Antibody Fv design against a DUF7344 domain

The target is the DUF7344 domain-containing protein from Natronomonas salina.

Target sequence: MARVDYLDEILHALADQQRRYALYYLQEADDEVDVESLVRQVDAWTTGKPVADLTDDELQPLLVEFRHNHLEALREAGCIEYDERSGVVRYRDPPRILEAVLNVLAPIEHPERN

Starting Fv, with VH and VL each numbered sequentially: VH: QVQLVQSGAEVKKPGASVKVSCKASGYTSKNKYISWVRQAPGQGIEWMGWIDLEDGESNYAQKVQGRVTMTTDRSTSTAYMDLRSLRSDDTAVYYCARMRMVDYIGTLGQLSLSVWGQGTTVTVSS VL: DVVMTQSPLSLPVTLGQPASISCRSSQSLVDSFGFNNLNWFQQRPGQSPRRLIYKAAVLASGVPDRFSGSGSGTDFTLKISRVEAEDVGFYYCMQGVQFPLTFGGGTKVEIK

Modelled complex:
């Protein structure tokens, strides 16, 4: 059987908690999102701290890591577009398989779940 | 960015009908639902119903059931709200908004109104 | 129908000072998956509403972090840590658990 490389990229994107958190935020925003808001919320969910606790100086290395690692993986999975000039992320026409997995996982792991 | 652009203000007499349009433009998400709400002068916000932009399925609030029809035009990404038998207490600003609706294993939840149109003033006066 | 009750109805504030708005629901807004389905909207004078907060505590993109939401079950709070002139307007909570969607009566925030 031929291997489906498209599926491997989707599974790679989903294999990281911060990328799944980013995808939850993007789904829920239902509009384009600035990358700073995205990274601040993902960090808040990861650390359990309020969004307001993250200083601008603390944000910068997180933005660099997110741009170079996570946004690239999400783009390769076909679920986002990223405009570097405006710093805007768009959640556009994600693969159905990716959304199906997120919808199963969110009730289990979403950080706003009690 | 998603924008919802509504049709212009309307002045109507009691007993007439009004049809308000709501066109989605710009970047669009996968969320395909539009809610309609209204806000009478000096009053709170009242939900009127929703429509699925893809298949035209709709649900109406009980207060307006029988007087409202919501339709879509998929070719122009436009939703319509037609309110009939107008009364003076239908005077309000009418808004469309994108509705996010999540179905976790057959359970509806997490309803939200993420992006709002600019509003359409409808005045019903005798 | 789920009844949403906001207080206060009018909230005069001093620039730079905190503000707090309460919203209470007639039934729990927690779904079977543990999410609090409460939304907060801001309506500036002469403008349409915009979403500030969803899931009780999640800040919408582009909303300043001086806004925060808290609470669970039936009792929810919107806070502005330091009120700015642009924060003048009406604020509404909305439950997102069932149809019909229902809103609180609104809170008018104004600079005194």
């Amino acid at each position: 059987m031929a291997r489906v490389d498209y599926l491997d990229e989707i599974l790679h994107a989903l294999a990281d908690q911060q990328r799944r958190y980013a995808l939850y935020y993007l789904q829920e925003a239902d509009d384009e999102v600035d990358v700073e808001s995205l990274v601040r919320q993902v960090d808040a969910w990861t650390t359990g701290k309020p969004v307001a606790d993250l200083t601008d100086d603390e944000l910068q290395p997180l933005l660099v890591e997110f741009r170079h690692n996570h946004l690239e993986a999400l783009r390769e999975a076909g679920c986002i577009e990223y405009d570097e000039r405006s710093g805007v992320v768009r959640y556009r026409d994600p693969p159905r398989i990716l959304e199906a997995v997120l919808n199963v996982l969110a009730p289990i792991e979403h950080p706003e779940r009690n | 960015q998603v924008q919802l652009v509504q049709s212009g203000a309307e002045v109507k007499k009691p007993g007439a009908s009004v049809k308000v349009s709501c066109k989605a433009s710009g970047y669009t998400s996968k969320n395909k639902y539009i809610s309609w709400v209204r806000q009478a002068p000096g009053q709170g916000i009242e939900w009127m119903g929703w429509i699925d932009l893809e298949d035209g399925e709709s649900n109406y609030a009980q207060k307006v059931q029988g007087r409202v029809t919501m339709t879509t035009d998929r070719s122009t990404s436009t939703a319509y709200m037609d309110l009939r038998s107008l009364r003076s207490d239908d005077t309000a600003v009418y808004y469309c908004a994108r509705m996010r609706m999540v179905d976790y294993i057959g359970t509806l939840g997490q309803l939200s109104l993420s992006v709002w149109g600019q509003g359409t003033t409808v005045t019903v006066s005798s | 129908d789920v009844v949403m009750t906001q207080s206060p109805l009018s909230l005069p504030v001093t620039l730079g000072q905190p503000a707090s708005i309460s919203c209470r629901s007639s039934q729990s807004l927690v779904d079977s998956f543990g999410f609090n389905n409460l939304n907060w909207f801001q309506q500036r004078p002469g403008q349409s509403p915009r979403r500030l907060i969803y899931k009780a505590a999640v800040l919408a993109s582009g909303v300043p972090d001086r806004f925060s939401g808290s609470g669970s079950g039936t009792d929810f709070t919107l806070k502005i840590s330091r009120v700015e002139a642009e924060d003048v307007g009406f604020y509404y909570c909305m439950q997102g658990v069932q149809f019909p969607l229902t809103f609180g009566g609104g809170t008018k925030v104004e600079i005194k």

All structures and binding effects described here are computed, and none has been measured.

1. What happens when VH Arg100, in CDR-H3, changes to Lys? Prediction: The candidate is a much poorer predicted binder. Arg100 hydrogen-bonds to the backbone of target Gln27 and rests against target Glu28, whereas with Lys the Fv has no reliable modelled placement. Both side chains are positive, so the longer reach or multiple hydrogen-bond donors of arginine probably matter. The starting design remains the baseline.

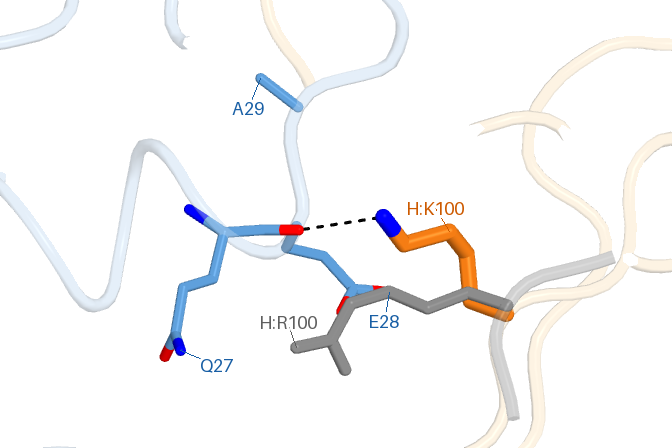
VH Arg100 to Lys beside target Gln27, Glu28 and Ala29, with the old side chain in gray, the new one in orange and target residues in blue. Throughout, dashed lines are the polar contacts of just the one model drawn; a bond that most other predictions lack is treated as absent in the text.

2. What does VH Asn31 to Val do in CDR-H1? Prediction: Computed affinity falls sharply, and the change is dropped. Asn31 only grazes target Asp30, yet the Val candidate finds no convincing binding position. So faint a contact does not explain the loss, though a branched, nonpolar side chain may disturb the loop or suit the acidic neighbor poorly.

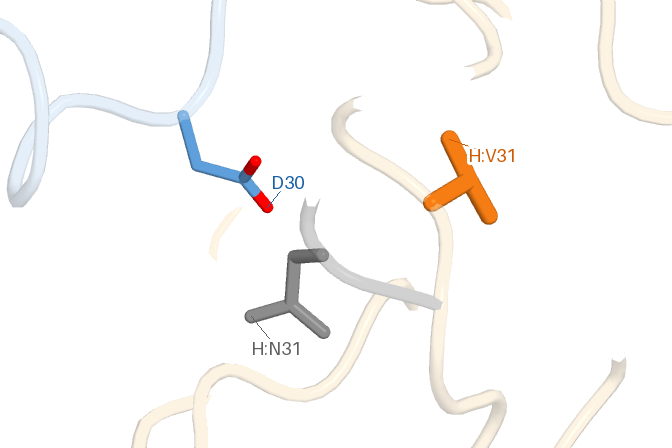
VH Asn31 to Val near target Asp30, with the candidate laid onto the baseline's pose.

3. How does VH Leu113 to Ile, in CDR-H3, affect the design? Prediction: The change is computed to be favorable, and this candidate becomes the baseline. Neither residue keeps a steady contact with the target, so the interface offers no direct explanation. Isoleucine branches closer to the backbone and might help set the shape of the loop.

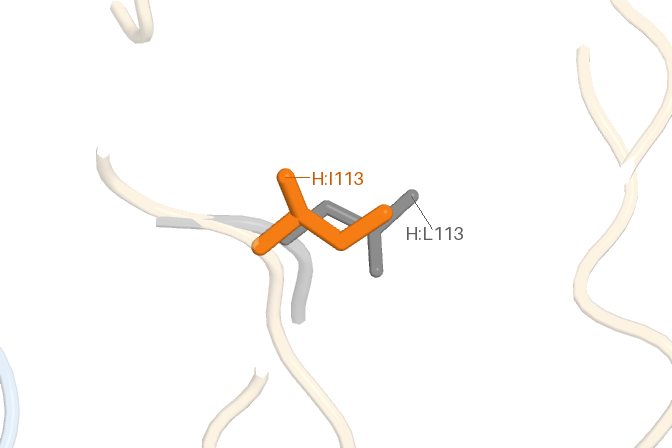
VH Leu113 to Ile, with no target residue close enough to be drawn.

4. What follows from VH Arg100 to Trp? Prediction: Modelled affinity drops steeply, so Arg100 stays. In this baseline it forms a salt bridge with target Glu28, besides lying against that residue and hydrogen-bonding to the backbone of target Gln27. With Trp, which is bulky and uncharged, no dependable pose emerges. Taken with the Lys result, this suggests that the site needs arginine's particular combination of charge, reach and hydrogen bonding.

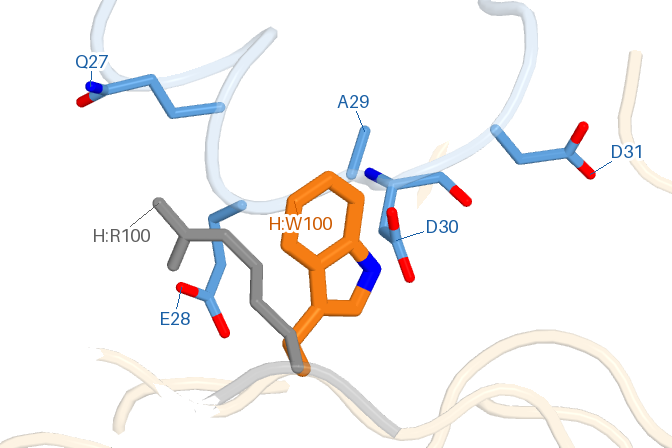
VH Arg100 to Trp beside target Gln27 through Asp31, with the candidate laid onto the baseline's pose.

5. What is the effect of VL Phe35 to Tyr in CDR-L1? Prediction: This is a far poorer predicted binder, and the baseline stands. Phe35 sits against target Ala106, His110, Glu112 and Arg113. Tyr keeps the last three contacts and trades packing on Ala106 for a hydrogen bond to its backbone. Elsewhere, VL Lys55 loses its salt bridge with target Glu28, and VL Gly62 loses its backbone hydrogen bond to target Ser37. Accommodating the hydroxyl may shift the Fv enough to cost more than the new bond returns.

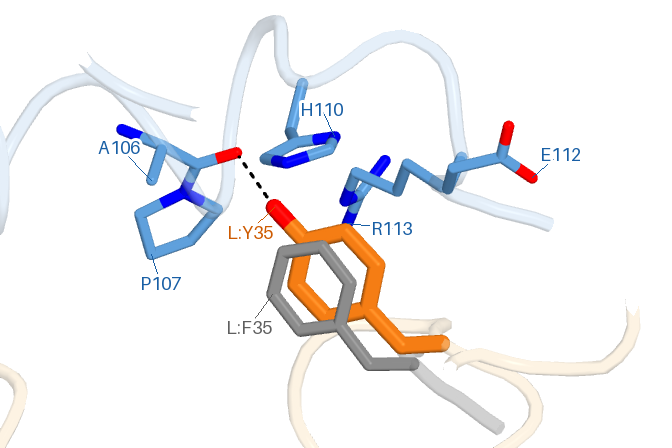
VL Phe35 to Tyr among target Ala106, Pro107, His110, Glu112 and Arg113.

6. How does the Fv respond to VH Arg98 to Gln in CDR-H3? Prediction: The change is computed to be strongly unfavorable and is set aside. Arg98 makes only a glancing contact with target Asp30 in this baseline, although the two form a salt bridge in the starting design. Neutral Gln leaves the Fv without a well-defined pose, hinting that the positive charge matters even when the modelled contact is loose.

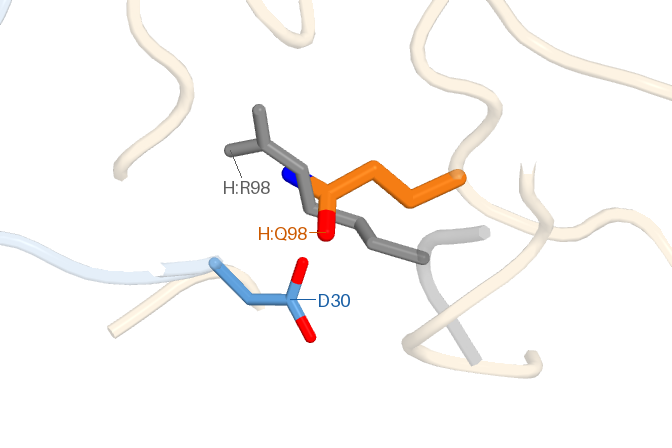
VH Arg98 to Gln near target Asp30.

7. What about VH Arg98 to His? Prediction: Expected affinity falls a long way, and Arg98 is retained. Its light touch on target Asp30 gives way to a complex that cannot be modelled with confidence. Histidine is shorter than arginine and mostly uncharged at neutral pH, so it probably shares glutamine's weakness as a partner for aspartate.

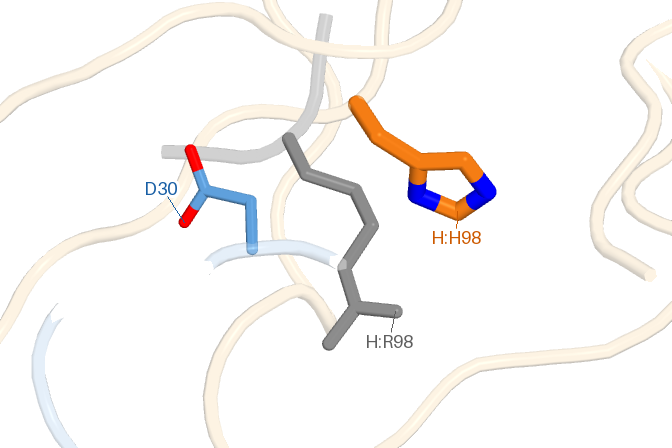
VH Arg98 to His near target Asp30.

8. What comes of VH Gln110 to Glu in CDR-H3? Prediction: The candidate is a better predicted binder and takes over as the baseline, carrying VH Ile113 with it. Gln110 just brushes target Glu28, and Glu puts a negative charge close to that same acidic residue. Like charges should repel, so the contacts do not account for the gain. An effect within the Fv itself is possible.

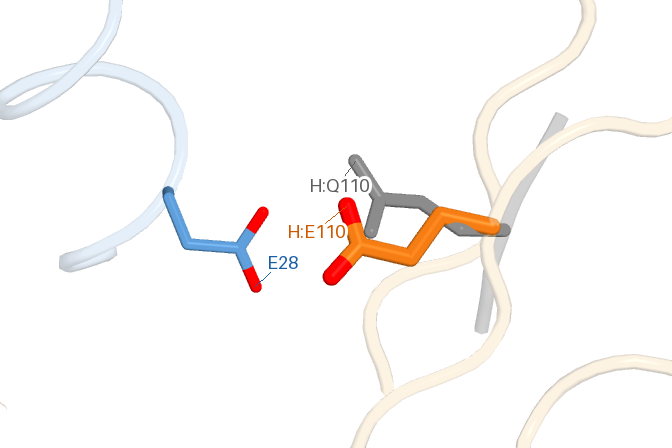
VH Gln110 to Glu near target Glu28.

9. Where does VL Leu29 to Val, in CDR-L1, leave the design? Prediction: Computed affinity rises, and Val29 joins VH Glu110 and VH Ile113 in the baseline. Neither Leu nor Val engages the target steadily, but framework residue VL Arg51 gains a hydrogen bond to the backbone of target Ala29. The smaller side chain may let the light chain settle differently, which would make the benefit indirect.

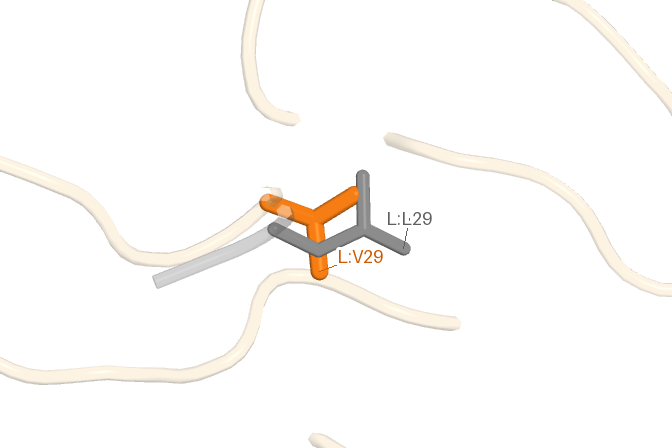
VL Leu29 to Val, with no target residue near enough to be drawn.

10. What does VL Ser61 to Ala do in CDR-L2? Prediction: The change is computed to be unfavorable, so Ser61 stays. Serine hydrogen-bonds to both the side chain and the backbone of target Asp34. Ala loses both bonds while keeping the backbone hydrogen bond to target Tyr25 and the packing on target Val33. VH Gln1 also stops resting on target Glu32, and the bond from VL Arg51 to target Ala29 disappears. The serine hydroxyl appears to help anchor this acidic loop.

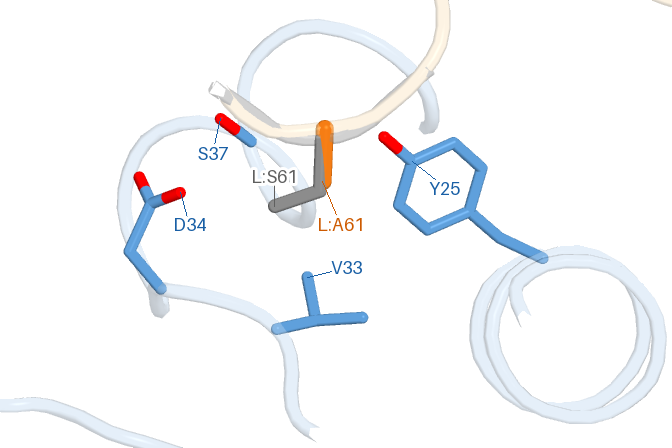
VL Ser61 to Ala beside target Tyr25, Val33, Asp34 and Ser37.

11. How does VH Ser114 to His, in CDR-H3, compare with the baseline? Prediction: It gives a poorer predicted binder and is not kept. Ser114 hydrogen-bonds to target Asp30. His does too, while also pressing against Asp30 and target Glu28 and bonding to the Glu28 backbone. Further off, VH Tyr27 gains packing on target Asp31 and Arg92, and VH Ser29 gains a hydrogen bond to target Asp93. However, VH Gln1 loses its packing on target Glu32, and VH Val2 loses both its packing and its backbone hydrogen bond with target Asp31. The larger ring seems to reposition the heavy chain, and the added contacts evidently do not compensate.

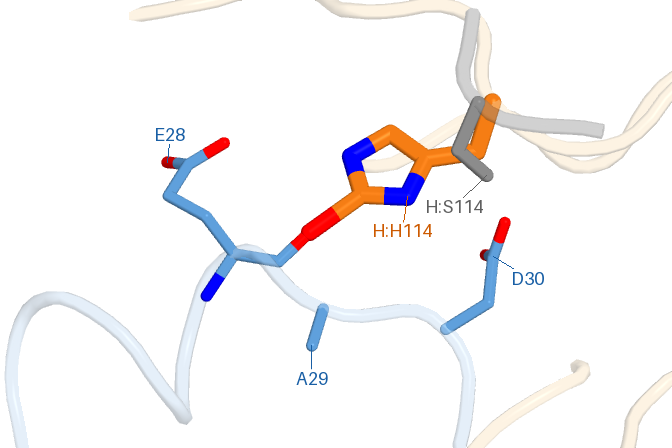
VH Ser114 to His beside target Glu28, Ala29 and Asp30.

12. What does VL Phe35 to Tyr do on the present baseline? Prediction: Modelled affinity falls, though less steeply than before, and Phe35 remains. Both rings lie against target His110, Glu112 and Arg113, and Tyr again adds a hydrogen bond to the backbone of target Ala106. This time VH Tyr104 loses its contact with target Asn103. On both baselines the new bond comes with losses elsewhere, suggesting that the plain phenyl ring fits better.

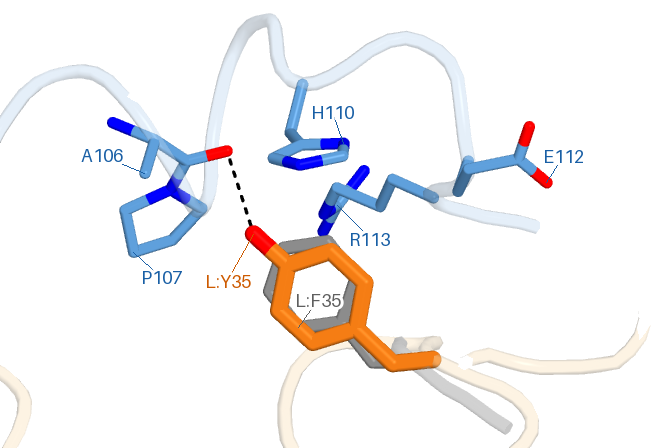
VL Phe35 to Tyr among target Ala106, Pro107, His110, Glu112 and Arg113.

13. What results from VH Tyr104 to Asn in CDR-H3? Prediction: The candidate is a poorer predicted binder, leaving the baseline unchanged. Tyr104 leans on Asn103 in a target helix, while the smaller Asn makes no lasting contact. VH Val115 picks up packing on target Asp31 and VL Asn36 gains a hydrogen bond to target Asn114, but these apparently do not replace the reach and surface of the aromatic ring.

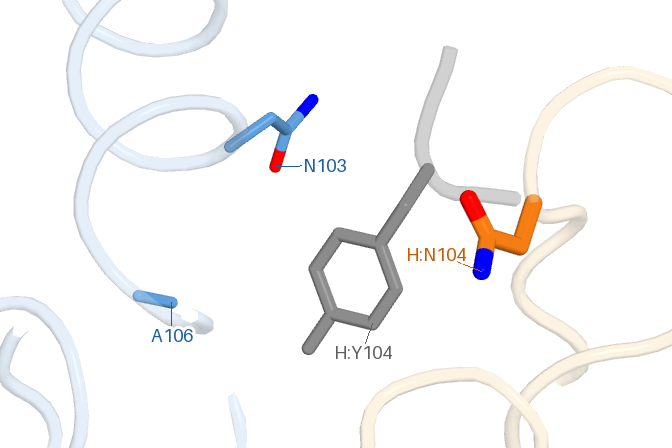
VH Tyr104 to Asn near target Asn103 and Ala106.

14. How does VH Arg98 to His fare on the present baseline? Prediction: The change is computed to be highly unfavorable, and Arg98 stays. Here arginine both lies against target Asp30 and forms a salt bridge with it. With His there is once more no trustworthy pose, consistent with a need for positive charge at this position.

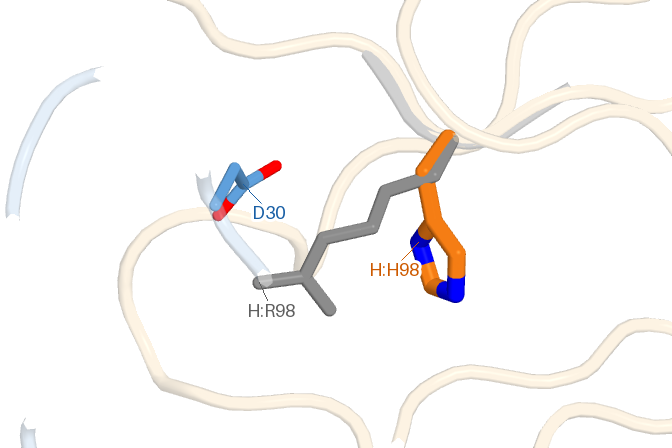
VH Arg98 to His near target Asp30, with the candidate laid onto the baseline's pose.

15. What happens with VH Arg98 to Lys? Prediction: Computed affinity is essentially unchanged, and the baseline keeps Arg. Lys preserves both the packing and the salt bridge with target Asp30, and VH Val115 gains a contact with target Asp31. Set beside Gln and His, this suggests that position 98 needs a long, positively charged side chain, and that either Arg or Lys can supply it.

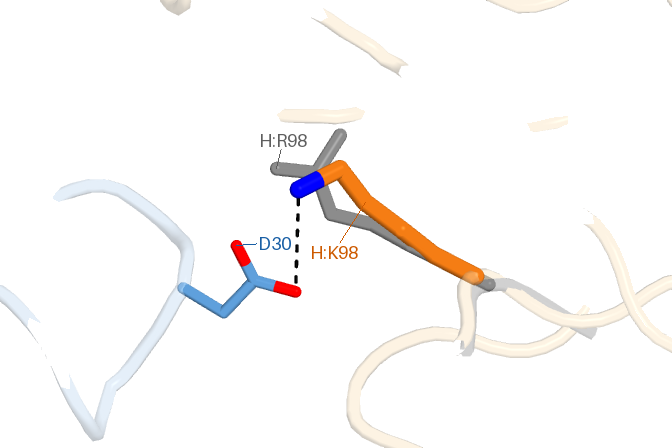
VH Arg98 to Lys beside target Asp30.

The best design overall is candidate 9, which carries VH Gln110 to Glu, VH Leu113 to Ile and VL Leu29 to Val. It is a far better predicted binder than the starting design, with moderate confidence in its modelled interface.

Final Fv: VH: QVQLVQSGAEVKKPGASVKVSCKASGYTSKNKYISWVRQAPGQGIEWMGWIDLEDGESNYAQKVQGRVTMTTDRSTSTAYMDLRSLRSDDTAVYYCARMRMVDYIGTLGELSISVWGQGTTVTVSS VL: DVVMTQSPLSLPVTLGQPASISCRSSQSVVDSFGFNNLNWFQQRPGQSPRRLIYKAAVLASGVPDRFSGSGSGTDFTLKISRVEAEDVGFYYCMQGVQFPLTFGGGTKVEIK

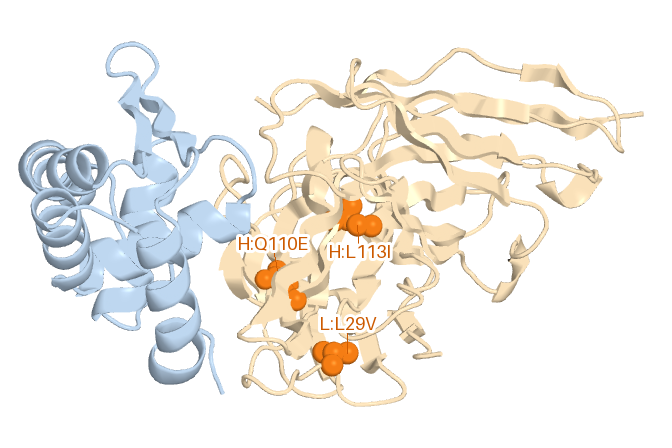
The whole final complex, with the target in pale blue, the Fv in pale orange and the side chains that differ from the start as orange spheres.

What does this target want from a binder? Along the acidic stretch from target Glu28 to Asp34, the predictions favor positive charges and small hydrogen-bonding side chains. That means Arg at VH 100 for target Gln27 and Glu28, Arg or Lys at VH 98 for target Asp30, and Ser at both VH 114 and VL 61 for target Asp30 and Asp34 respectively. Toward the target's C-terminus they favor aromatic rings, with VH Tyr104 against target Asn103 and VL Phe35 against target His110, Glu112 and Arg113. VL Arg51, Tyr54 and Lys55 around target Glu28, and VL Val58 against target Tyr25 and Trp45, also support the modelled interface, though no candidate changes them.

The predicted gains come from VH Glu110, VH Ile113 and VL Val29, all modest changes at positions with little or no direct contact. The predictions argue against losing the charge at VH 98, putting Lys or Trp at VH 100, or placing Val at VH 31. They also disfavor Ala at VL 61 and Asn at VH 104, which give up contacts, and His at VH 114 and Tyr at VL 35, which add local contacts while others are lost elsewhere.